# Nanobody mutants against Marseillevirus translation initiation factor 1

A phenylalanine on a β-strand marked the binding site on translation initiation factor 1 from Marseillevirus LCMAC202, and all three CDR loops of the starting nanobody reached it. Every structure and binding outcome here came from computation, not measurement.

Target sequence, possibly a single domain: MNTLNFTAKNPFNPVNIDEDDQKTYKLHLHVQQRNARQRITTLTGLPNTYDFKTLLKDIKKRYCCSGFVADDLKATDNRFNKLLQFTGDQRNSIAKYLVAQKVAEQKDITIHGY

Starting nanobody, 119 residues: QVQLQESGGGLVQAGGSLRLSCAASGITSDRYNLAWYRQTPGKQRERIAIIGVIGETEYVDSVKGRFTISRDDAKNTMYLQMNSLIPEDTAVYYCNLILYEDEGSENFWGRGTQVTVSS

Co-folded model of the target and the binder:
Amino acid sequence: MNTLNFTAKNPFNPVNIDEDDQKTYKLHLHVQQRNARQRITTLTGLPNTYDFKTLLKDIKKRYCCSGFVADDLKATDNRFNKLLQFTGDQRNSIAKYLVAQKVAEQKDITIHGY
Amino acid sequence: QVQLQESGGGLVQAGGSLRLSCAASGITSDRYNLAWYRQTPGKQRERIAIIGVIGETEYVDSVKGRFTISRDDAKNTMYLQMNSLIPEDTAVYYCNLILYEDEGSENFWGRGTQVTVSS
């Protein structure tokens, strides 16, 4: 819980490098076999207020897949109770995308086989 | 328009079993979660089981091990197998469908089916 952090804008240090780092999240990528021929990738750990529309549109275009936002049934924190689901095994592609777009650092992304 | 129809409710002795069904019509995609809720008079409707878009299931503790949710996507039908029933399971049972678009969702509800467990 942030207190009233009225971050006083420091006029002597106008570049706020930490603001870019404040968007890094602890993210998880899983793959599951939907049937004998189809796999799906799930991404969890983004807050419910994240701009999923832009994220979905960009990933779907870049990797020629489909995707949507659904409820994360395993979530215990109601601020992080959504997941994104994508067709195919997109774990490595999505991890690279997330790092390149500064959503997360590689160390904050866990790629699960299972 | 999505419509849900429950069946399989009724009167059963404690220790017995019932299988509830929920048939869905008017669904436009396979992107949906399915859940069973129950409600006793004077209390809020409680979700007791859910089966997710990726096939994951979750149960509340009071039914875990006794109830099993499943889905048959070819028939757009969900089931709740209810074993080892106790009088506290007496309630109106509702099926719920959560239909997902790329983002956002819409909830649909059945009319409910009464389950009564006698001692």

Residues were numbered sequentially along each chain, without an antibody numbering scheme. Near the target's Phe68 lay strand residues Arg34 and Ile40, loop residues Leu73 and Lys74, and helix residues Lys53 and Lys60. All changes were in the nanobody, and each mutant was made from, and compared with, the best design so far.

## Mutant 1: Arg31Met, Ile51Leu, Glu58Gln

Arg31 in CDR1 lay against target Phe68. In CDR2, Ile51 grazed target Leu73, while Glu58 contacted Leu73 and formed a salt bridge with Lys74. Predicted affinity decreased, and the starting design stayed.

Met31 touched target Ile40 and Phe68, Leu51 made no lasting contact, and Gln58 hydrogen-bonded to the Leu73 backbone. The salt bridge was gone, as were the hydrogen bonds from binder Tyr100 to target Asp71. These losses may have outweighed the gains.

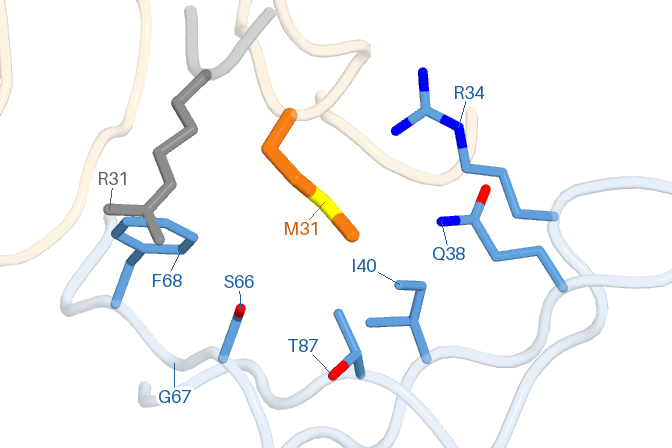
Arg31Met near target Ile40 and Phe68, with the old side chain gray, the new one orange and target residues blue. Here and below, any dashes link polar atoms that lie close in one sampled model; the discussion ignores those that don't recur across predictions.

## Mutant 2: Arg31Ile, Asp102Thr, Glu103Trp

Arg31 rested on target Phe68. In CDR3, Asp102 made a salt bridge with target Lys60 and a backbone-to-backbone hydrogen bond with Val69, while Glu103 lay against Lys53. The mutant was predicted to bind far worse.

No reliable complex emerged. Removing two negative charges beside the target's lysines was a plausible cause, as was the bulk of tryptophan.

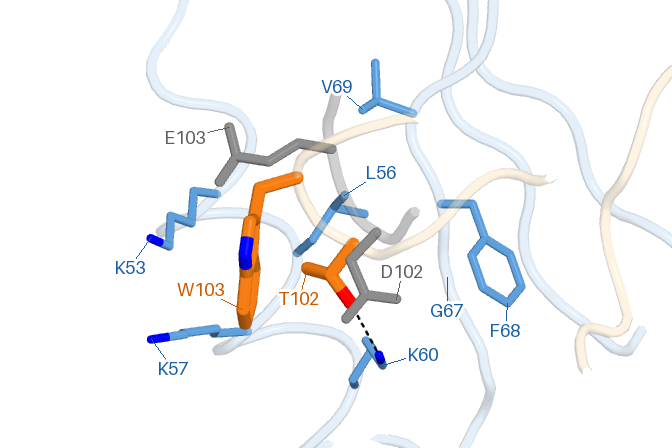
Asp102Thr and Glu103Trp near target Lys53, Lys60 and Val69.

## Mutant 3: Arg31Asn, Ile54Leu, Gly104Ser

Arg31 contacted target Phe68, Ile54 in CDR2 touched Ile40, and Gly104 in CDR3 had no regular partner. Together the changes were predicted to strengthen binding, and all were carried forward.

Asn31 kept the Phe68 contact, and Ser104 stayed unengaged. Leu54 reached target Gln32 and Gln85 as well as Ile40, perhaps because leucine branches farther from the backbone. The gain came even though binder Asp30 lost its salt bridge to target Arg34.

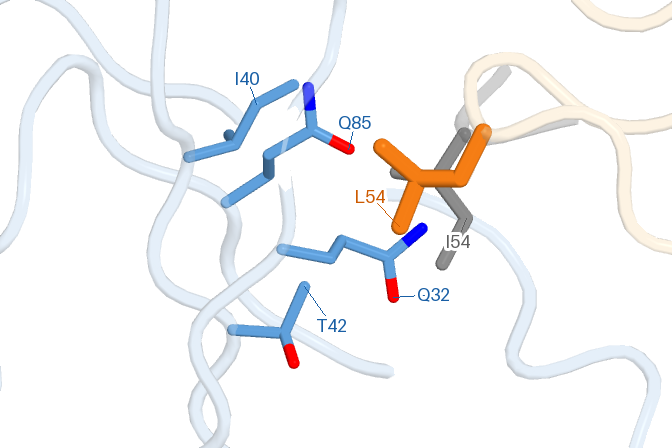
Ile54Leu among target Gln32, Ile40, Thr42 and Gln85.

## Mutant 4: Asp30Glu, Asn31Phe, Asp102Ile

Asp30 in CDR1 now only brushed target Arg34, Asn31 touched Phe68, and Asp102 held Lys60 and Val69. Predicted affinity decreased sharply.

The binder's placement was uncertain. Isoleucine cannot form a salt bridge, so losing the link to target Lys60 may have mattered, although the CDR1 changes could have contributed.

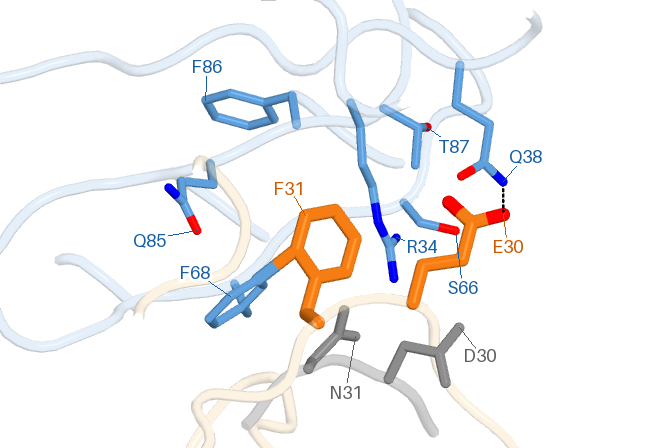
Asn31Phe and Asp30Glu near target Arg34 and Phe68.

## Mutant 5: Asn33Asp, Tyr100Phe, Glu103Thr

Asn33 in CDR1 lightly touched target Asp71 and Leu73. Tyr100 in CDR3 lay across Phe68, Ala70 and Asp71, hydrogen-bonding to the last, and Glu103 met Lys53. This set was computed to be strongly unfavorable.

No dependable binding geometry was found. The mutant had lost the tyrosine hydroxyl and gained a negative charge near target Asp71, and either could have disturbed the interface.

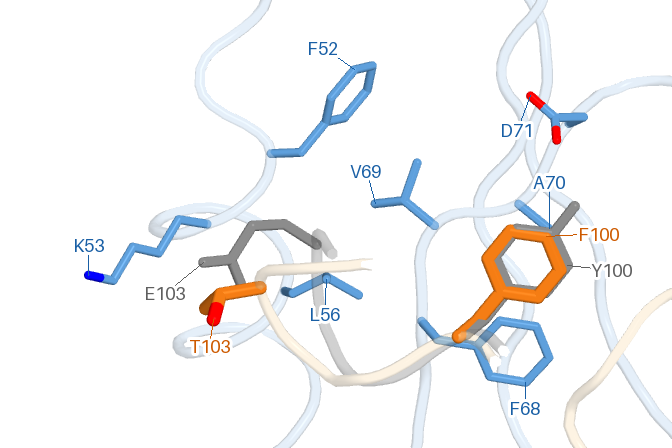
Tyr100Phe and Glu103Thr, laid onto the earlier design's pose, near target Lys53, Phe68 and Asp71.

## Mutant 6: Asp30Tyr, Tyr100Phe

Asp30 sat at the fringe of target Arg34, and Tyr100 combined ring contacts with its hydrogen bond to Asp71. The pair was predicted to diminish binding greatly.

Tyr30 gained side-chain contact and a backbone hydrogen bond with target Arg34, and binder Glu56 reached Lys74. Phe100 still covered Phe68 and Ala70 but no longer engaged Asp71, which pointed to the missing hydroxyl.

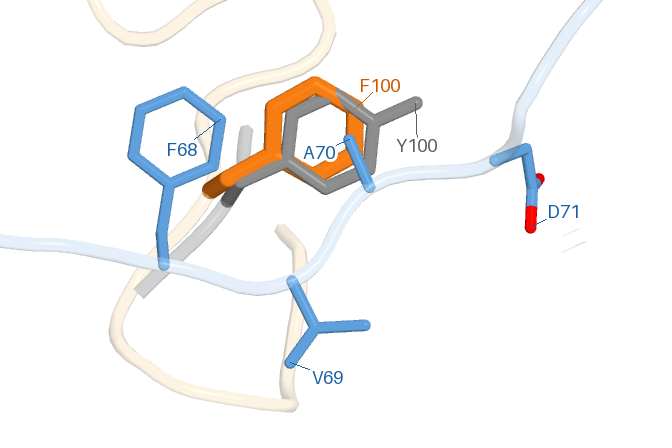
Tyr100Phe beside target Phe68, Ala70 and Asp71.

## Mutant 7: Asp30Asn, Ile50Val, Tyr100Phe

Asp30 skimmed target Arg34, Ile50 in CDR2 leaned on Leu73, and Tyr100 bonded to Asp71. Binding was predicted to weaken substantially.

Asn30 had no stable partner, Val50 retained target Leu73, and Phe100 again lost Asp71. Tyr100Phe was never tested alone, but its poor showing with different companions suggested that the ring needed its hydroxyl.

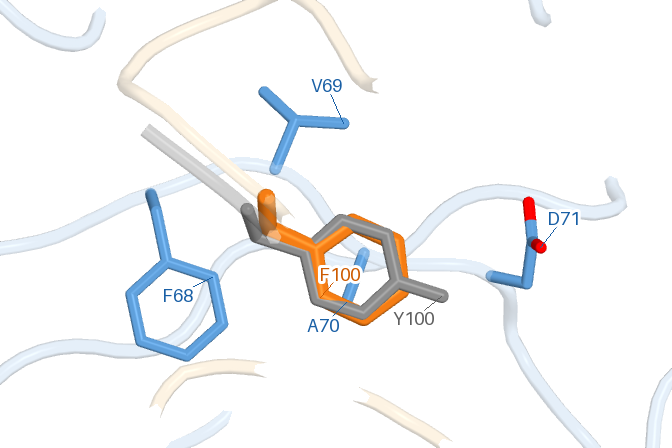
Tyr100Phe alongside target Phe68, Val69, Ala70 and Asp71.

## Mutant 8: Asn31Ser, Leu54Phe

Asn31 touched target Phe68, and Leu54 sat among Gln32, Ile40 and Gln85. A large decrease in predicted affinity followed.

Ser31 and Phe54 kept the same partners, so the contacts did not explain the drop.

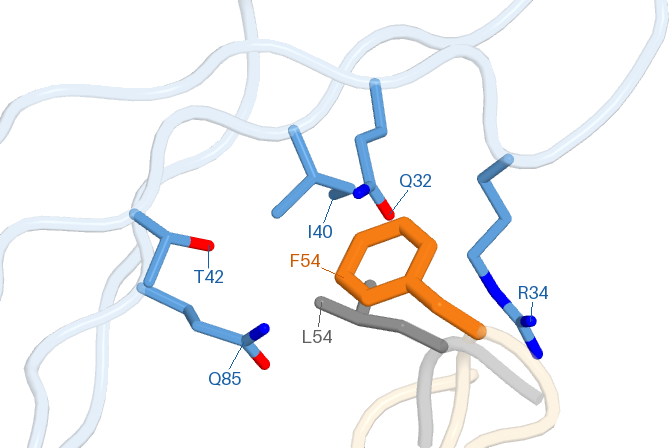
Leu54Phe near target Gln32, Ile40 and Gln85.

## Mutant 9: Asp30Thr, Glu58Leu, Glu103Ala

Asp30 was marginally in contact with target Arg34. Glu58 lay on Leu73, by now without its salt bridge, and Glu103 lay on Lys53. The combination was predicted to boost binding and became the best design so far.

Thr30 remained peripheral, Leu58 met target Leu73, and Ala103 touched Phe52 as well as Lys53. Nonpolar side chains may have suited these spots because burying them costs less than burying carboxylates. No single change could be credited.

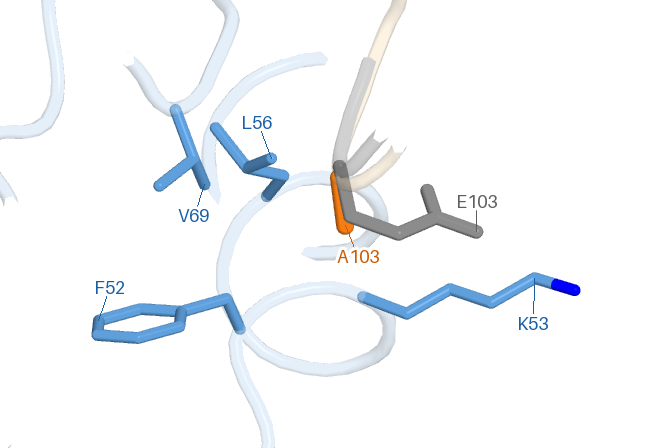
Glu103Ala beside target Phe52 and Lys53.

## Mutant 10: Tyr100Leu, Ala103Lys

Tyr100 covered target Phe68 and Ala70 and hydrogen-bonded to both the side chain and backbone of Asp71. Ala103 nestled against Phe52 and Lys53. The computed effect was highly unfavorable.

The complex could not be modelled with confidence. Leucine offered neither ring nor hydroxyl, and the new lysine may have been repelled by target Lys53.

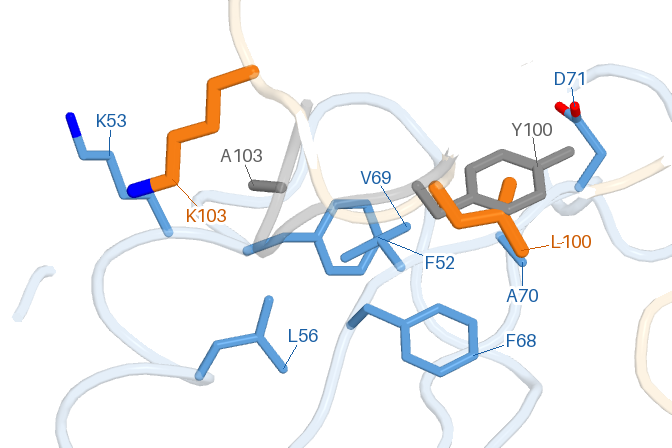
Tyr100Leu and Ala103Lys, laid onto the earlier design's pose, near target Lys53, Phe68 and Asp71.

## Mutant 11: Glu56Pro, Leu58Glu

Glu56 and Leu58, both in CDR2, flanked target Leu73. This mutant was predicted to bind worse.

Pro56 kept its contact, but Glu58 only grazed target Leu73. That fitted a preference for leucine at 58, though proline might also have constrained the loop.

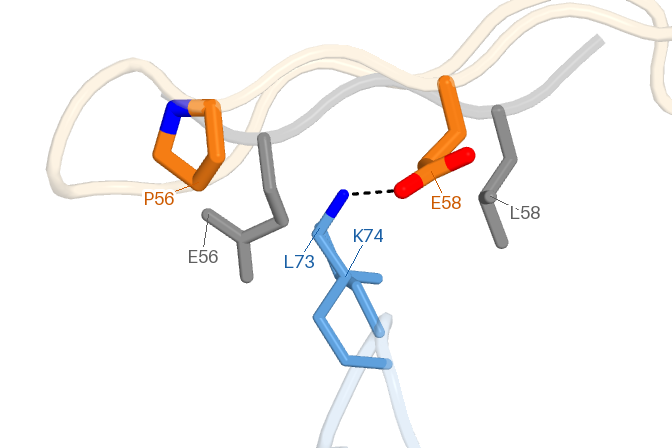
Glu56Pro and Leu58Glu beside target Leu73 and Lys74.

## Mutant 12: Gly52Ala, Ala103Arg

Gly52 in CDR2 made slight contact with target Leu73, and Ala103 touched Phe52 and Lys53. Predicted affinity fell steeply.

Ala52 pressed on target Leu73, but binder Glu56 and Leu58 lost it, and Glu56 came near the like-charged target Asp72. Arg103 scarcely reached Lys53, and binder Tyr100 lost its bond to the Asp71 backbone. Crowding by the added methyl or repulsion of the arginine could have shifted the binder.

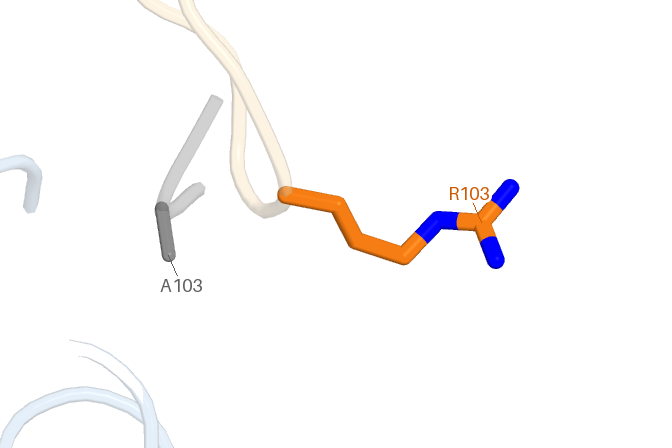
Ala103Arg, with the old binder laid onto the new pose and no target residue close enough to draw.

## Mutant 13: Leu54Phe, Glu56Arg, Ala103Gly

Leu54 contacted target Gln32, Ile40 and Thr42, with a backbone hydrogen bond to Gln32. Glu56 touched Leu73, and Ala103 met Phe52 and Lys53. The changes were predicted to weaken binding severely.

No trustworthy pose resulted. Possible causes included a poorly fitting ring at 54, a positive charge near target Lys74, and the loss of alanine's methyl group.

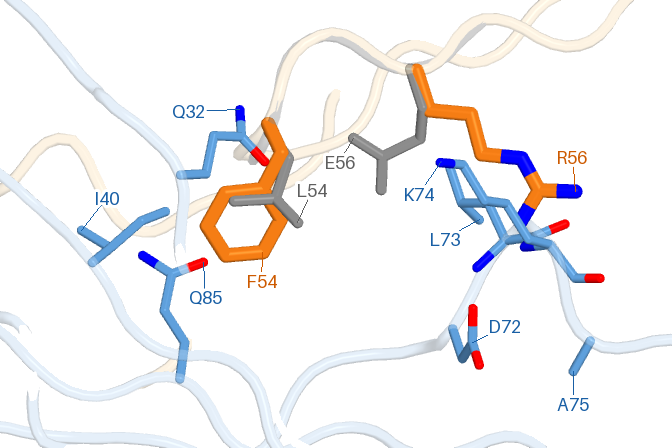
Leu54Phe and Glu56Arg, laid onto the earlier design's pose, near target Gln32, Ile40, Leu73 and Lys74.

## Mutant 14: Asn33Arg, Leu54Trp

Asn33 brushed target Asp71 and Leu73, while Leu54 engaged Gln32, Ile40 and Thr42. The two changes were computed to be unfavorable.

Arg33 found no consistent partner. Trp54 kept target Gln32 and Ile40 but lost Thr42 and the backbone hydrogen bond. Binder Tyr100 also lost its bond to the Asp71 backbone, and Ala103 left Phe52, suggesting that the larger side chains had unsettled the fit.

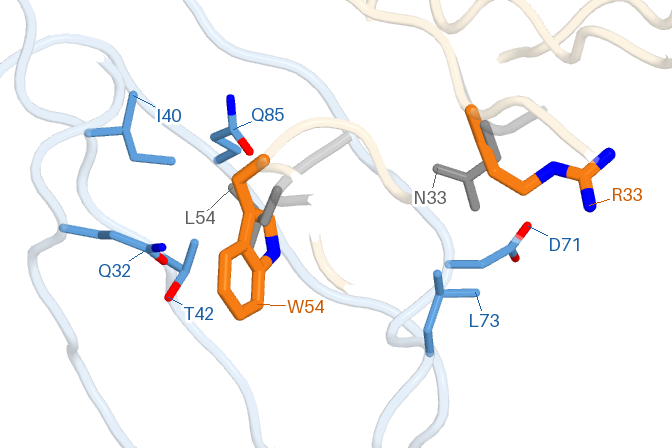
Leu54Trp and Asn33Arg near target Gln32, Ile40, Asp71 and Leu73.

## Mutant 15: Ile50Arg, Leu54Arg, Tyr100Glu

Ile50 lay against target Leu73, Leu54 against Gln32, Ile40 and Thr42, and Tyr100 against Phe68, Ala70 and Asp71. Much worse binding was predicted.

The modelled arrangement was unreliable. Charges had replaced side chains that covered nonpolar surface, and Glu100 probably faced repulsion from target Asp71.

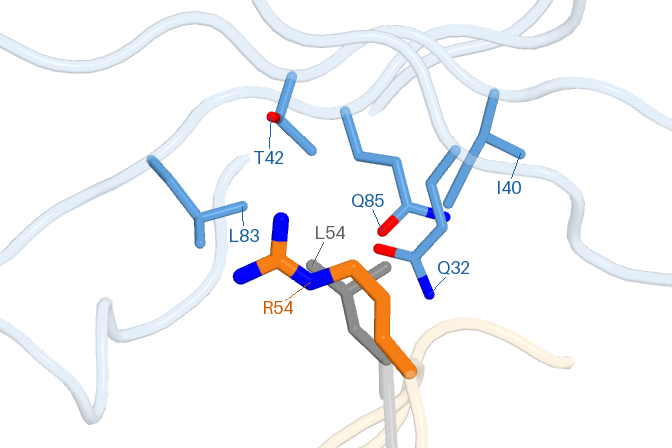
Leu54Arg, laid onto the earlier design's pose, near target Gln32, Ile40 and Thr42.

## Mutant 16: Glu56Met, Leu58Tyr

Both Glu56 and Leu58 rested on target Leu73. Replacing them was predicted to diminish binding.

Met56 moved to target Lys74, Tyr58 touched Leu73 and Lys74, and binder Thr30 gained a hydrogen bond to Arg34. These contacts gave no clear reason for the decline.

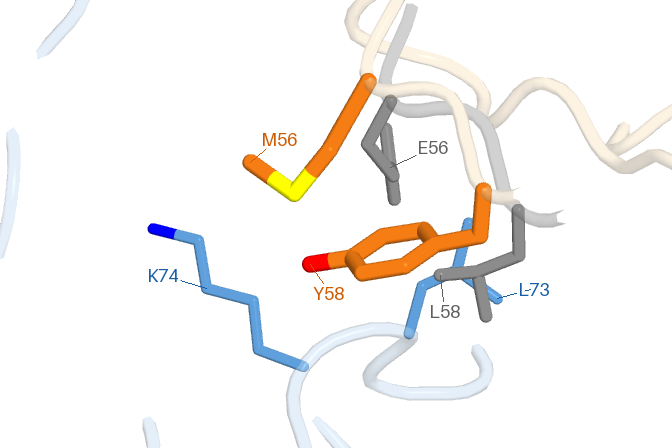
Glu56Met and Leu58Tyr next to target Leu73 and Lys74.

## Mutant 17: Val53Asn, Glu101Ile

Val53 in CDR2 touched target Phe68, and Glu101 in CDR3 had no persistent contact. Predicted affinity increased, and both changes were kept.

Asn53 gave up Phe68 and hydrogen-bonded to target Arg34 and Gln85, with a further backbone bond to Arg34. Its amide can both donate and accept hydrogen bonds, which likely suited these partners. Ile101 made no steady contact, though an indirect effect remained possible. Binder Ala103 lost target Phe52.

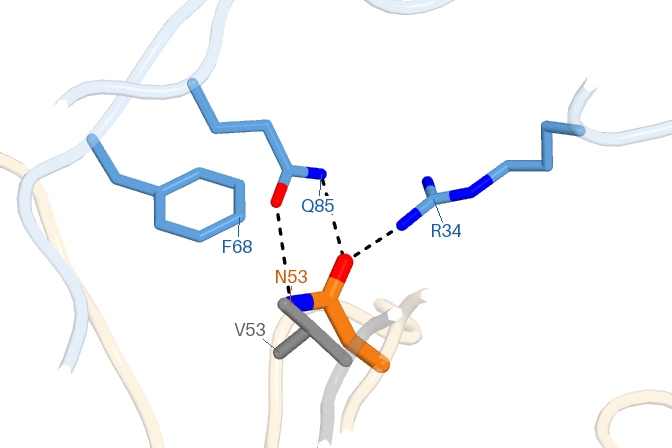
Val53Asn among target Arg34, Phe68 and Gln85.

## Mutant 18: Asn31Phe, Asn53Val

Asn31 lay on target Phe68, and Asn53 bonded to Arg34 and Gln85. The mutant was predicted to bind worse.

Phe31 spread over target Ser66, Phe68 and Thr87, while Val53 touched Arg34 and Phe68 without hydrogen bonds. Binder Arg71 approached the like-charged target Arg34, Leu58 lost Leu73, and Tyr100 lost its bond to the Asp71 backbone. The result supported asparagine at 53, although Phe31 may have shared responsibility.

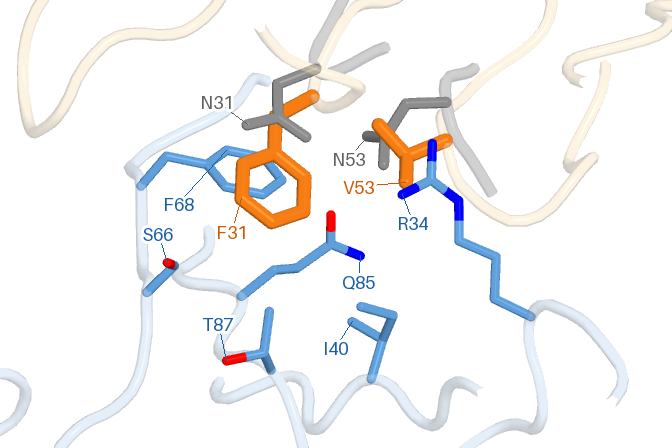
Asn31Phe and Asn53Val near target Arg34, Phe68, Gln85 and Thr87.

## The best design and what the target wanted

Mutant 17 was the best overall, with a confidently modelled interface and far better predicted binding than the start. It carried Asp30Thr, Arg31Asn, Val53Asn, Ile54Leu, Glu58Leu, Glu101Ile, Glu103Ala and Gly104Ser.

Final sequence: QVQLQESGGGLVQAGGSLRLSCAASGITSTNYNLAWYRQTPGKQRERIAIIGNLGETLYVDSVKGRFTISRDDAKNTMYLQMNSLIPEDTAVYYCNLILYIDASSENFWGRGTQVTVSS

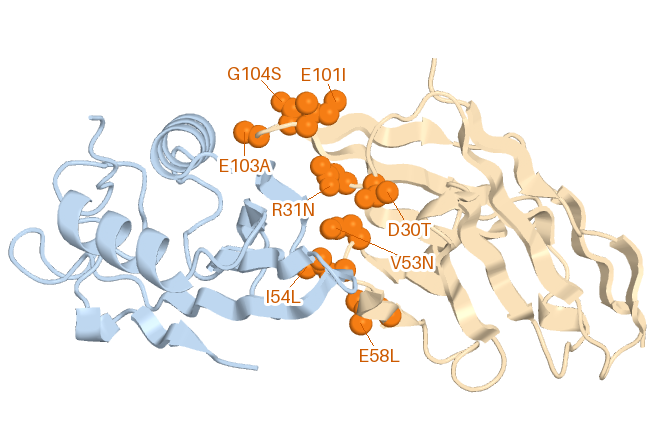
The whole final complex, with the target pale blue, the binder pale orange and side chains that differ from the start as orange spheres.

Because changes came in groups, each preference was an inference. In CDR3, the predictions favored tyrosine at 100, covering target Phe68 and Ala70 while hydrogen-bonding to Asp71. They also favored aspartate at 102, pairing with target Lys60 and holding Val69 through its backbone, and alanine at 103 against Lys53.

In CDR2, they favored asparagine at 53 for target Arg34 and Gln85, and leucine at 54 for Gln32 and Ile40. Ile50, Glu56 and Leu58 surrounded target Leu73, with glycine retained at 52. In CDR1, Asn31 against target Phe68 fared well.

The choices to avoid, by these predictions, were replacing Tyr100 or Asp102, putting aromatic rings at 31 or 54, placing arginine on the nonpolar contacts at 50 or 54, and bringing positive charge to 103, beside the target's lysine-bearing helix.